The target was a heavy-metal-associated domain-containing protein from Solimonas, and the sequence used may represent just one domain of it. The binder was a 113-residue nanobody (VHH).

Target sequence: MSATDYRYHLPDLHCESCERAVRRRLAREPQVESVDVDLAGRQIVVHGRAPGLDAALRAALQSAGFQPQPGAPGDA

Starting nanobody: QVQLQESGGGLVQAGGSLRLSCAASGNLSSLELMGWYRQAPGKEREFVAAIHSSGSTNYADSVKGRFTISRDNAKNTVYLQMNSLKPEDTAVYYCASIADDYWGQGTQVTVSS

Structure prediction before any mutation:
Amino acid sequence: MSATDYRYHLPDLHCESCERAVRRRLAREPQVESVDVDLAGRQIVVHGRAPGLDAALRAALQSAGFQPQPGAPGDA
Amino acid sequence: QVQLQESGGGLVQAGGSLRLSCAASGNLSSLELMGWYRQAPGKEREFVAAIHSSGSTNYADSVKGRFTISRDNAKNTVYLQMNSLKPEDTAVYYCASIADDYWGQGTQVTVSS
Repeated sequence: MSATDYRYHLPDLHCESCERAVRRRLAREPQVESVDVDLAGRQIVVHGRAPGLDAALRAALQSAGFQPQPGAPGDA
Repeated sequence: QVQLQESGGGLVQAGGSLRLSCAASGNLSSLELMGWYRQAPGKEREFVAAIHSSGSTNYADSVKGRFTISRDNAKNTVYLQMNSLKPEDTAVYYCASIADDYWGQGTQVTVSS
């Protein structure tokens, strides 16, 4: 389990242009190492470099026109 | 390259309505995900609404039920119908190509009490 992975469901993640918007916005965040996108599942995993990024990542996704919801639960 | 031209802003009393228009041109993939943002004085730009070329829409919580985004794909025009306006809706409203981070010059909306 990693406290630096952040999982979001993006109900509006419909297309490759939407994925491009997500990747472009998150690439500006210095604490983001990488992003995995599951377009069919409308989910993303953000691999961060630090804990405590949830608020910043939600704000970034909102500024790109998405409403992030909690993603699929990770292992407990 | 995308060009975006907003219109329809103005002064309106609280409870009133305005319709904003955004005439867009450019690459069709840049027009797939369009939206409206707004920026009040001294604040950061915030998301208002988005519309996908399929017609799917998304709204900020603060405007749900009051604002309606729509598009006319034949004219490459995006609209924002704003009803039940409140003084806190006062801002410059920007049309945007969200996927490619292009946006227009903005149109002022002022809601007086």

The site on the target comprised a loop carrying Asp12, His14 and Cys15, a helix running from Ser17 through Cys18, Arg20 and Ala21 to Arg24, and a second helix whose Gln62, Ser63 and Ala64 led into a loop of Gly65, Phe66 and Gln67. Numbering is sequential along each chain and follows no antibody scheme.

All structures and effects on binding described here were inferred by computation, not observed in experiments. Each mutant was built on the current lead, initially the starting nanobody, and compared with it.

## Mutant 1: position 99

Changing Ala99 to Asp in CDR3 was predicted to weaken binding. The alanine had rested against the target's Ser17, whereas the mutant could not be placed reliably on the target. A larger, charged side chain may have been hard to accommodate so close to the helix, even with target arginines nearby. The substitution was dropped.

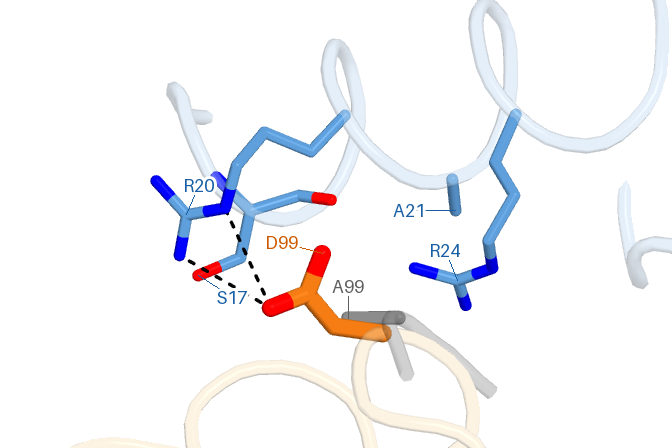
Ala99 to Asp near target Ser17, Arg20, Ala21 and Arg24, with the old side chain in gray, the new one in orange and target residues in blue. Only one of the repeated predictions is pictured each time, with dashes for its possible hydrogen bonds; the description keeps to bonds found in a majority of the models.

## Mutant 2: position 101

With Asp101 changed to Pro in CDR3, computed binding stayed about the same. The aspartate had lain against target Arg24 and formed a salt bridge with Arg28, while proline only grazed Arg24. The binder's Ile98 also lost contact with target Ala64, but the backbone at binder positions 99 and 100 gained hydrogen bonds to Arg24, which may have offset the losses. The current lead was retained.

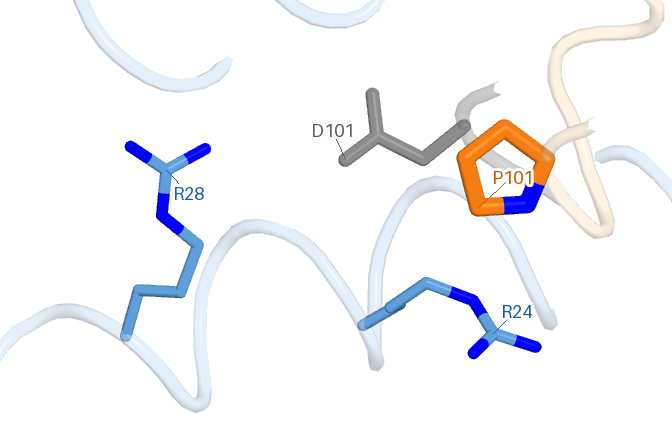
Asp101 to Pro beside target Arg24 and Arg28.

## Mutant 3: positions 59 and 101

Tyr59 to Asp in CDR2, together with Asp101 to Thr, left predicted binding essentially unchanged. The tyrosine had only brushed target Gln67, and neither new residue made a lasting contact. The salt bridge to target Arg28 had again disappeared at no evident cost, suggesting that it contributed little. Neither substitution was kept.

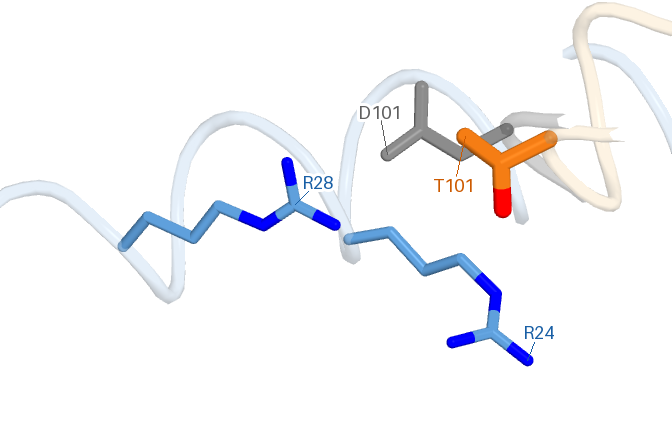
Asp101 to Thr, shown with target Arg24 and Arg28.

## Mutant 4: positions 29 and 99

Ser29 to Thr in CDR1 and Ala99 to Phe were together predicted to destabilize the complex. Ser29 had been in faint contact with target Ser17 and Arg20, and Ala99 had sat against Ser17. No trustworthy bound arrangement emerged for the mutant. An aromatic ring could have crowded the helix, although its effect could not be separated from the threonine's. Both were discarded.

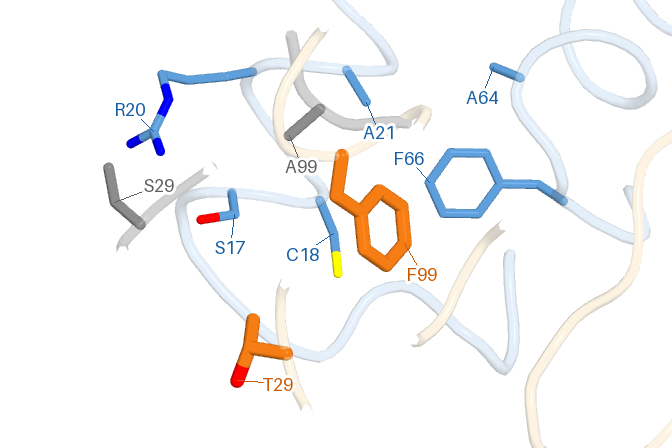
Ala99 to Phe and Ser29 to Thr, with target Ser17, Cys18, Arg20, Ala21, Ala64 and Phe66.

## Mutant 5: positions 99 and 101

Computed binding went down when Ala99 to Val was combined with Asp101 to Gly. The original residues had touched target Ser17, Arg24 and Arg28, but the mutant's position on the target was uncertain. Since Asp101 had already proved replaceable, the branched valine was the likelier cause, though glycine might also have loosened CDR3. The pair was not carried forward.

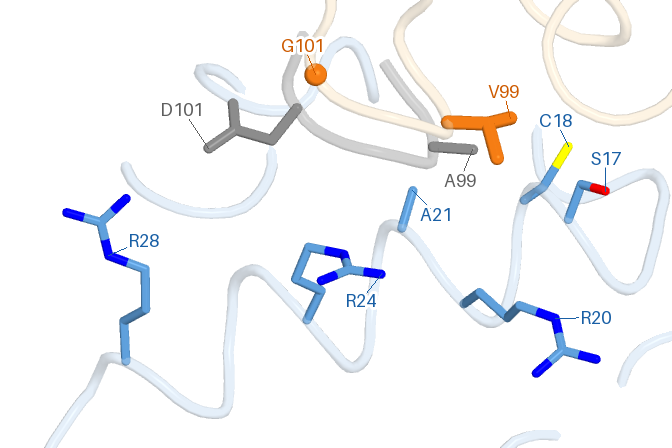
Ala99 to Val and Asp101 to Gly near target Ser17, Cys18, Arg20, Ala21, Arg24 and Arg28.

## Mutant 6: positions 29 and 54

The mutant carrying Ser29 to Ala and, in CDR2, Ser54 to His was predicted to bind more tightly. Ser54 had made no persistent contact, whereas the longer histidine reached target His14. At position 29, glancing contacts gave way to a backbone hydrogen bond with target Ser17.

Elsewhere, the binder's Leu33 gained contact with target Phe66, and its His52 with Asp12 and Phe66. CDR1 and CDR2 thus appeared to settle more closely onto the site, though neither substitution could be credited alone. This mutant became the current lead.

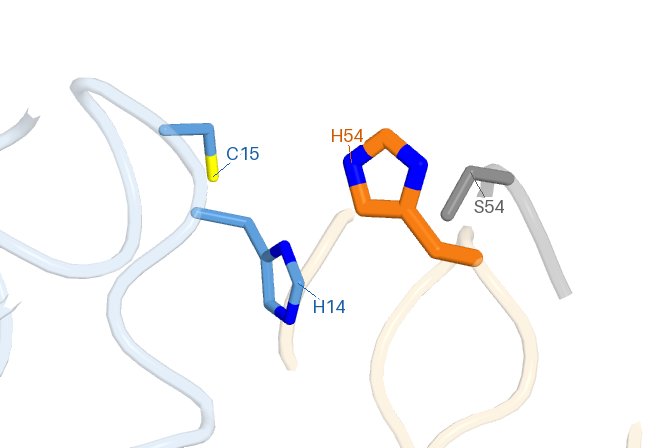
Ser54 to His beside target His14 and Cys15.

## Mutant 7: positions 33 and 58

Leu33 to Ile in CDR1, paired with Asn58 to Phe in CDR2, was predicted to bind worse. Isoleucine preserved the contact with target Phe66 and added Cys18. Phenylalanine still lay against target Gly65, Phe66 and Gln67 and also reached Gln62, but it could not make the asparagine's hydrogen bonds to Asp12 and the Gly65 backbone. The added nonpolar contact may have been a poor exchange for those bonds. Both substitutions were set aside.

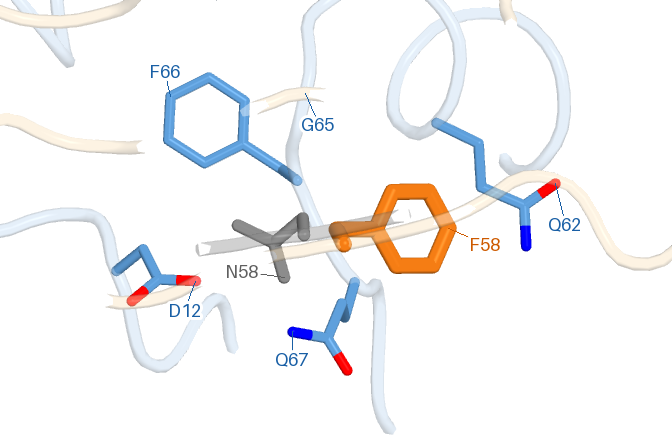
Asn58 to Phe among target Asp12, Gln62, Gly65, Phe66 and Gln67.

## Mutant 8: positions 56 and 99

Ser56 to Leu in CDR2 and Ala99 to Val sent computed binding sharply down. In the current lead, Ser56 hydrogen-bonded to target Asp12, while Ala99 touched Ser17 and bonded to Arg24 through its backbone. The mutant had no dependable binding geometry. Leucine removed a hydroxyl suited to the aspartate and valine added bulk near the helix, so either could have contributed. Neither was retained.

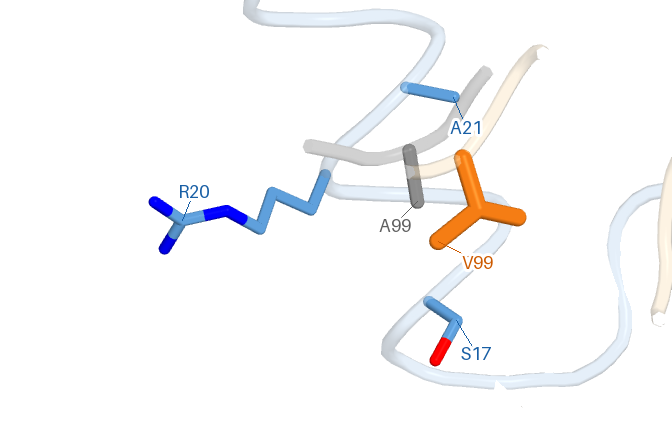
Ala99 to Val near target Ser17, Arg20 and Ala21.

## Mutant 9: positions 33 and 50

Changing Leu33 to Gln and, in CDR2, Ala50 to Tyr was predicted to destabilize the complex greatly. Leu33 had offered a nonpolar surface to target Phe66, and Ala50 had just skimmed Gly65. How the mutant would dock was unresolved. Plausibly, a polar amide suited the phenyl ring poorly, or tyrosine needed more room than there was. The current lead stood.

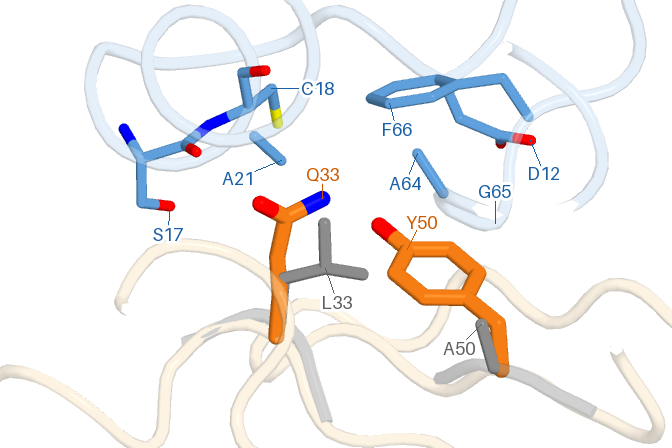
Leu33 to Gln and Ala50 to Tyr, with target Asp12, Ser17, Cys18, Ala21, Ala64, Gly65 and Phe66.

## Mutant 10: positions 50 and 100

Much weaker binding was predicted for Ala50 to Phe combined with Asp100 to Asn in CDR3. The first put a ring where alanine had lightly met target Gly65, and the second removed the charge behind a salt bridge to target Arg20. With no reliable model of the complex, crowding and charge loss both remained possible explanations. The pair was dropped.

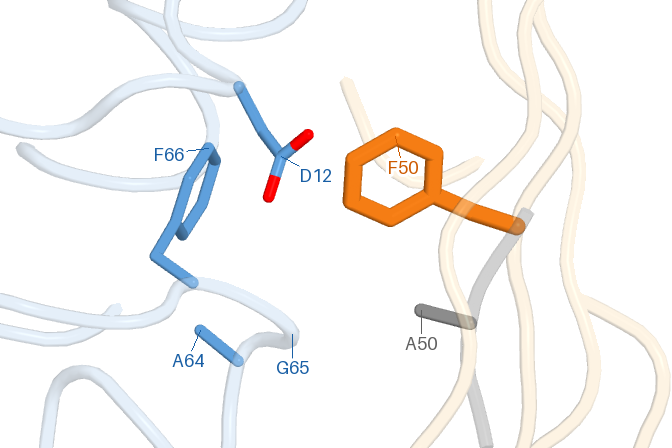
Ala50 to Phe near target Asp12, Ala64, Gly65 and Phe66.

## Mutant 11: positions 30 and 98

Ser30 to Glu in CDR1 and Ile98 to Met in CDR3 lowered computed binding. Position 30 had no consistent contact before or after, and methionine touched target Ala64 just as isoleucine had. The contacts therefore did not explain the decline, and neither substitution was kept.

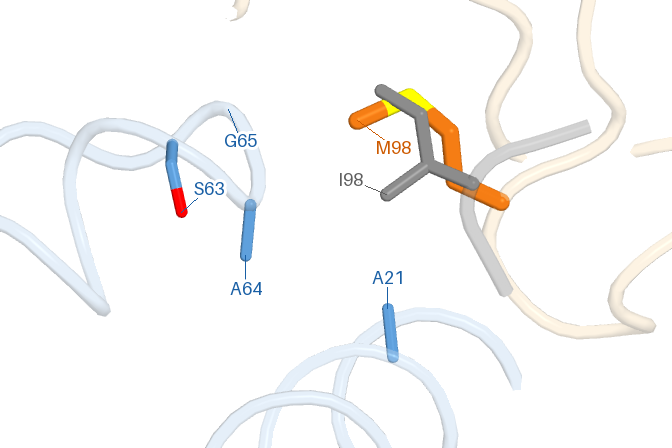
Ile98 to Met, shown with target Ala21, Ser63, Ala64 and Gly65.

## Mutant 12: position 52

His52 to Phe, a single substitution in CDR2, was predicted to stabilize the complex. Histidine had contacted target Asp12 and Phe66, and phenylalanine kept both while extending to Cys18 and Gly65. The slightly larger, less polar ring probably fitted better against the hydrophobic surface of Cys18 and Phe66. This mutant took over as the current lead.

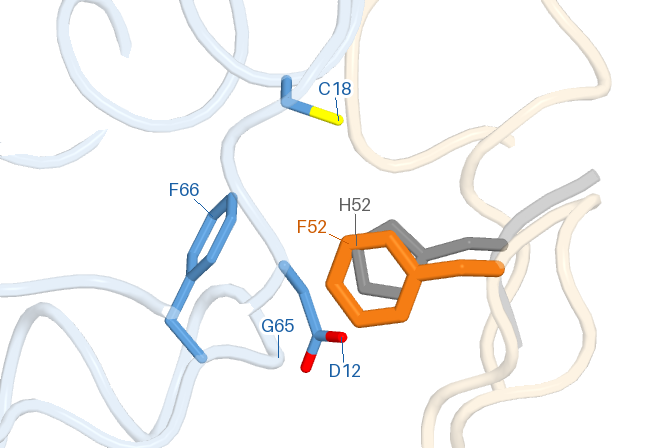
His52 to Phe among target Asp12, Cys18, Gly65 and Phe66.

## Mutant 13: positions 56 and 99

With Ser56 to Gln and Ala99 to Pro, the nanobody was predicted to bind far more weakly. Glutamine touched target Asp12 but lacked the serine's hydrogen bond, and the binder's His54 lost its own hydrogen bond and contact with that aspartate. Proline preserved the alanine's interactions with target Ser17 and Arg24 and added Ala21. The visible damage thus centered on Asp12, although strain from the proline could not be excluded. Both substitutions were discarded.

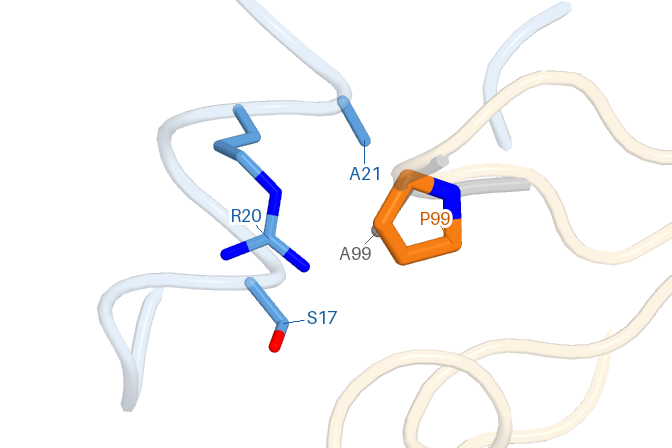
Ala99 to Pro beside target Ser17, Arg20 and Ala21.

## Mutant 14: positions 29 and 99

Computed binding fell steeply when Ala29 to Ser, a reversion, accompanied Ala99 to Leu. Both alanines had engaged target Ser17, Ala29 through a backbone hydrogen bond, and the mutant could not be positioned with any certainty. Serine at 29 had been compatible with the starting complex, so crowding by leucine seemed the likelier reason. The current lead was unchanged.

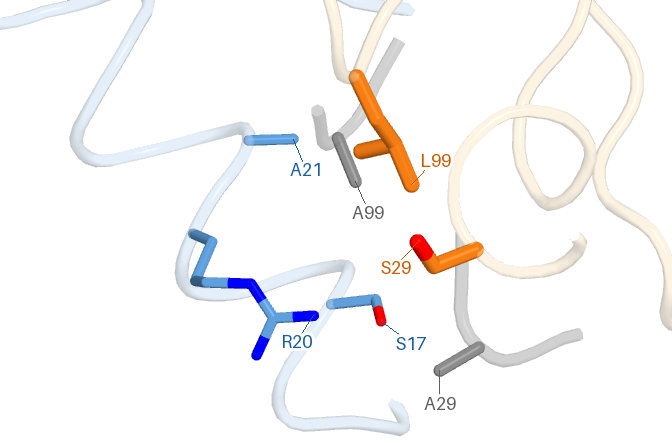
Ala99 to Leu and Ala29 to Ser near target Ser17, Arg20 and Ala21.

## Mutant 15: positions 32 and 58

Glu32 to Tyr in CDR1, together with Asn58 to Ser, was predicted to bind better. Glutamate had touched only target Ser17, whereas tyrosine spread across Cys15, Ser17 and Cys18, an uncharged patch plausibly better suited to a ring.

Serine gave up the asparagine's hydrogen bonds to target Asp12 and Gln67, but kept the bond to the Gly65 backbone and still touched Gln67. Both position 58 and the binder's Ala50 lost their close fit against Gly65. The tyrosine may have outweighed these losses, but it was never tested alone. The mutant became the current lead.

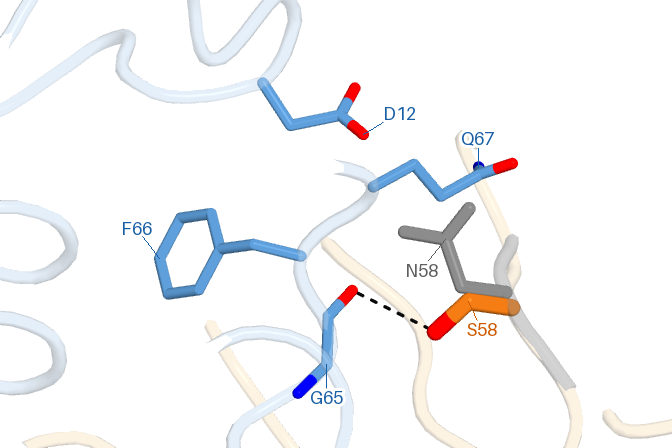
Asn58 to Ser, with target Asp12, Gly65, Phe66 and Gln67.

## Mutant 16: position 101

Asp101 to Tyr was predicted to destabilize the complex severely. In the current lead, the aspartate lay against target Arg24, while tyrosine instead contacted and hydrogen-bonded to Arg28. Charge loss alone was an unconvincing explanation, since proline and threonine had been tolerated in the starting design. The bulky ring may have disturbed the seating of CDR3, though the contacts did not account for so large an effect. Asp101 was kept.

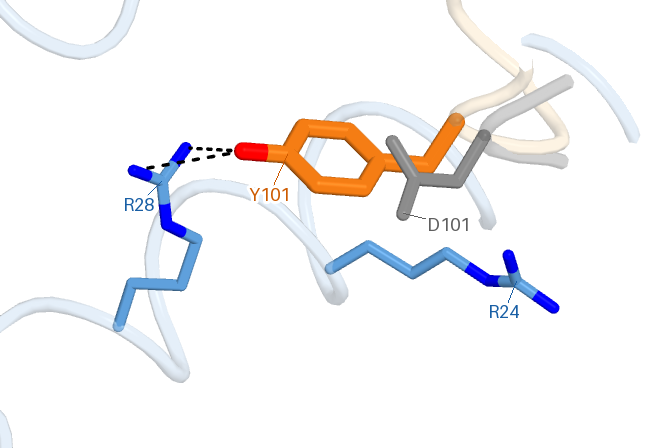
Asp101 to Tyr beside target Arg24 and Arg28.

## Mutant 17: positions 98 and 99

For Ile98 to Trp with Ala99 to Glu, computed binding went down by a wide margin. Ile98 had met target Ala64, and Ala99 had engaged Ser17 and Arg24. No credible complex was obtained, perhaps because enlarging adjacent residues kept CDR3 from approaching the helices. Neither substitution was carried forward.

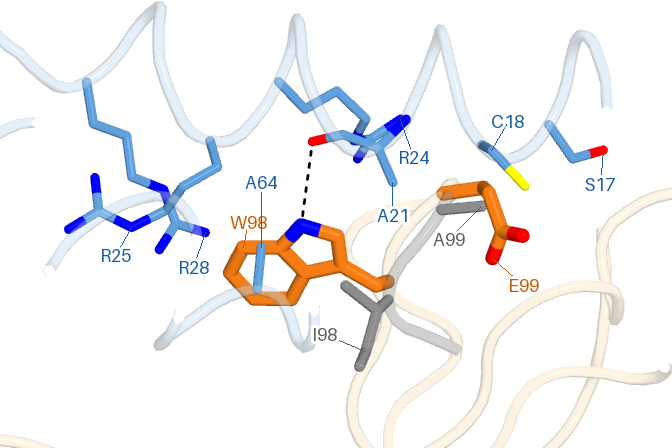
Ile98 to Trp and Ala99 to Glu, with target Ser17, Cys18, Ala21, Arg24, Arg25, Arg28 and Ala64.

## The resulting design

Mutant 15 was the best design overall, carrying Ser29 to Ala, Glu32 to Tyr, His52 to Phe, Ser54 to His and Asn58 to Ser. It was predicted to bind far better than the starting nanobody, and its interface was modelled with confidence.

Final nanobody: QVQLQESGGGLVQAGGSLRLSCAASGNLASLYLMGWYRQAPGKEREFVAAIFSHGSTSYADSVKGRFTISRDNAKNTVYLQMNSLKPEDTAVYYCASIADDYWGQGTQVTVSS

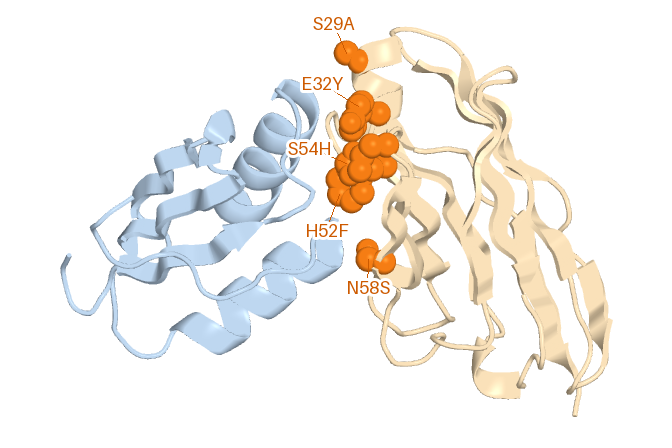
The whole final complex, with the target in pale blue, the binder in pale orange and the side chains that differ from the start as orange spheres.

## What the predictions favored

The predictions favored aromatic and nonpolar side chains over the target's Cys15, Cys18 and Phe66, supplied by the binder's Tyr32, Leu33 and Phe52. Phe52 had the clearest support, as the only improvement made on its own. Next to that patch they favored hydrogen-bonding partners: His54 for target Asp12 and His14, Ser56 for Asp12, and a small polar residue at 58 for the Gly65 backbone. The binder's Thr57 backbone bonded to target Gln67, while framework Tyr37 and Phe47, never varied, engaged Ser63 and, for Phe47, Gly65.

Along the helices, the favored binder residues were Ala29 and Ala99 at target Ser17, Ile98 against Ala64, and an acidic Asp100 opposite Arg20. Every mutant that replaced Ala99 was predicted to bind worse, although only aspartate was tested alone. The salt bridge from position 101 to target Arg28 appeared dispensable, but tyrosine there was strongly disfavored.

The predictions also argued against aromatic rings at 50, 58 and 98, a polar residue at 33, longer side chains at 56 and loss of the charge at 100, with the caution that each was seen only alongside another substitution.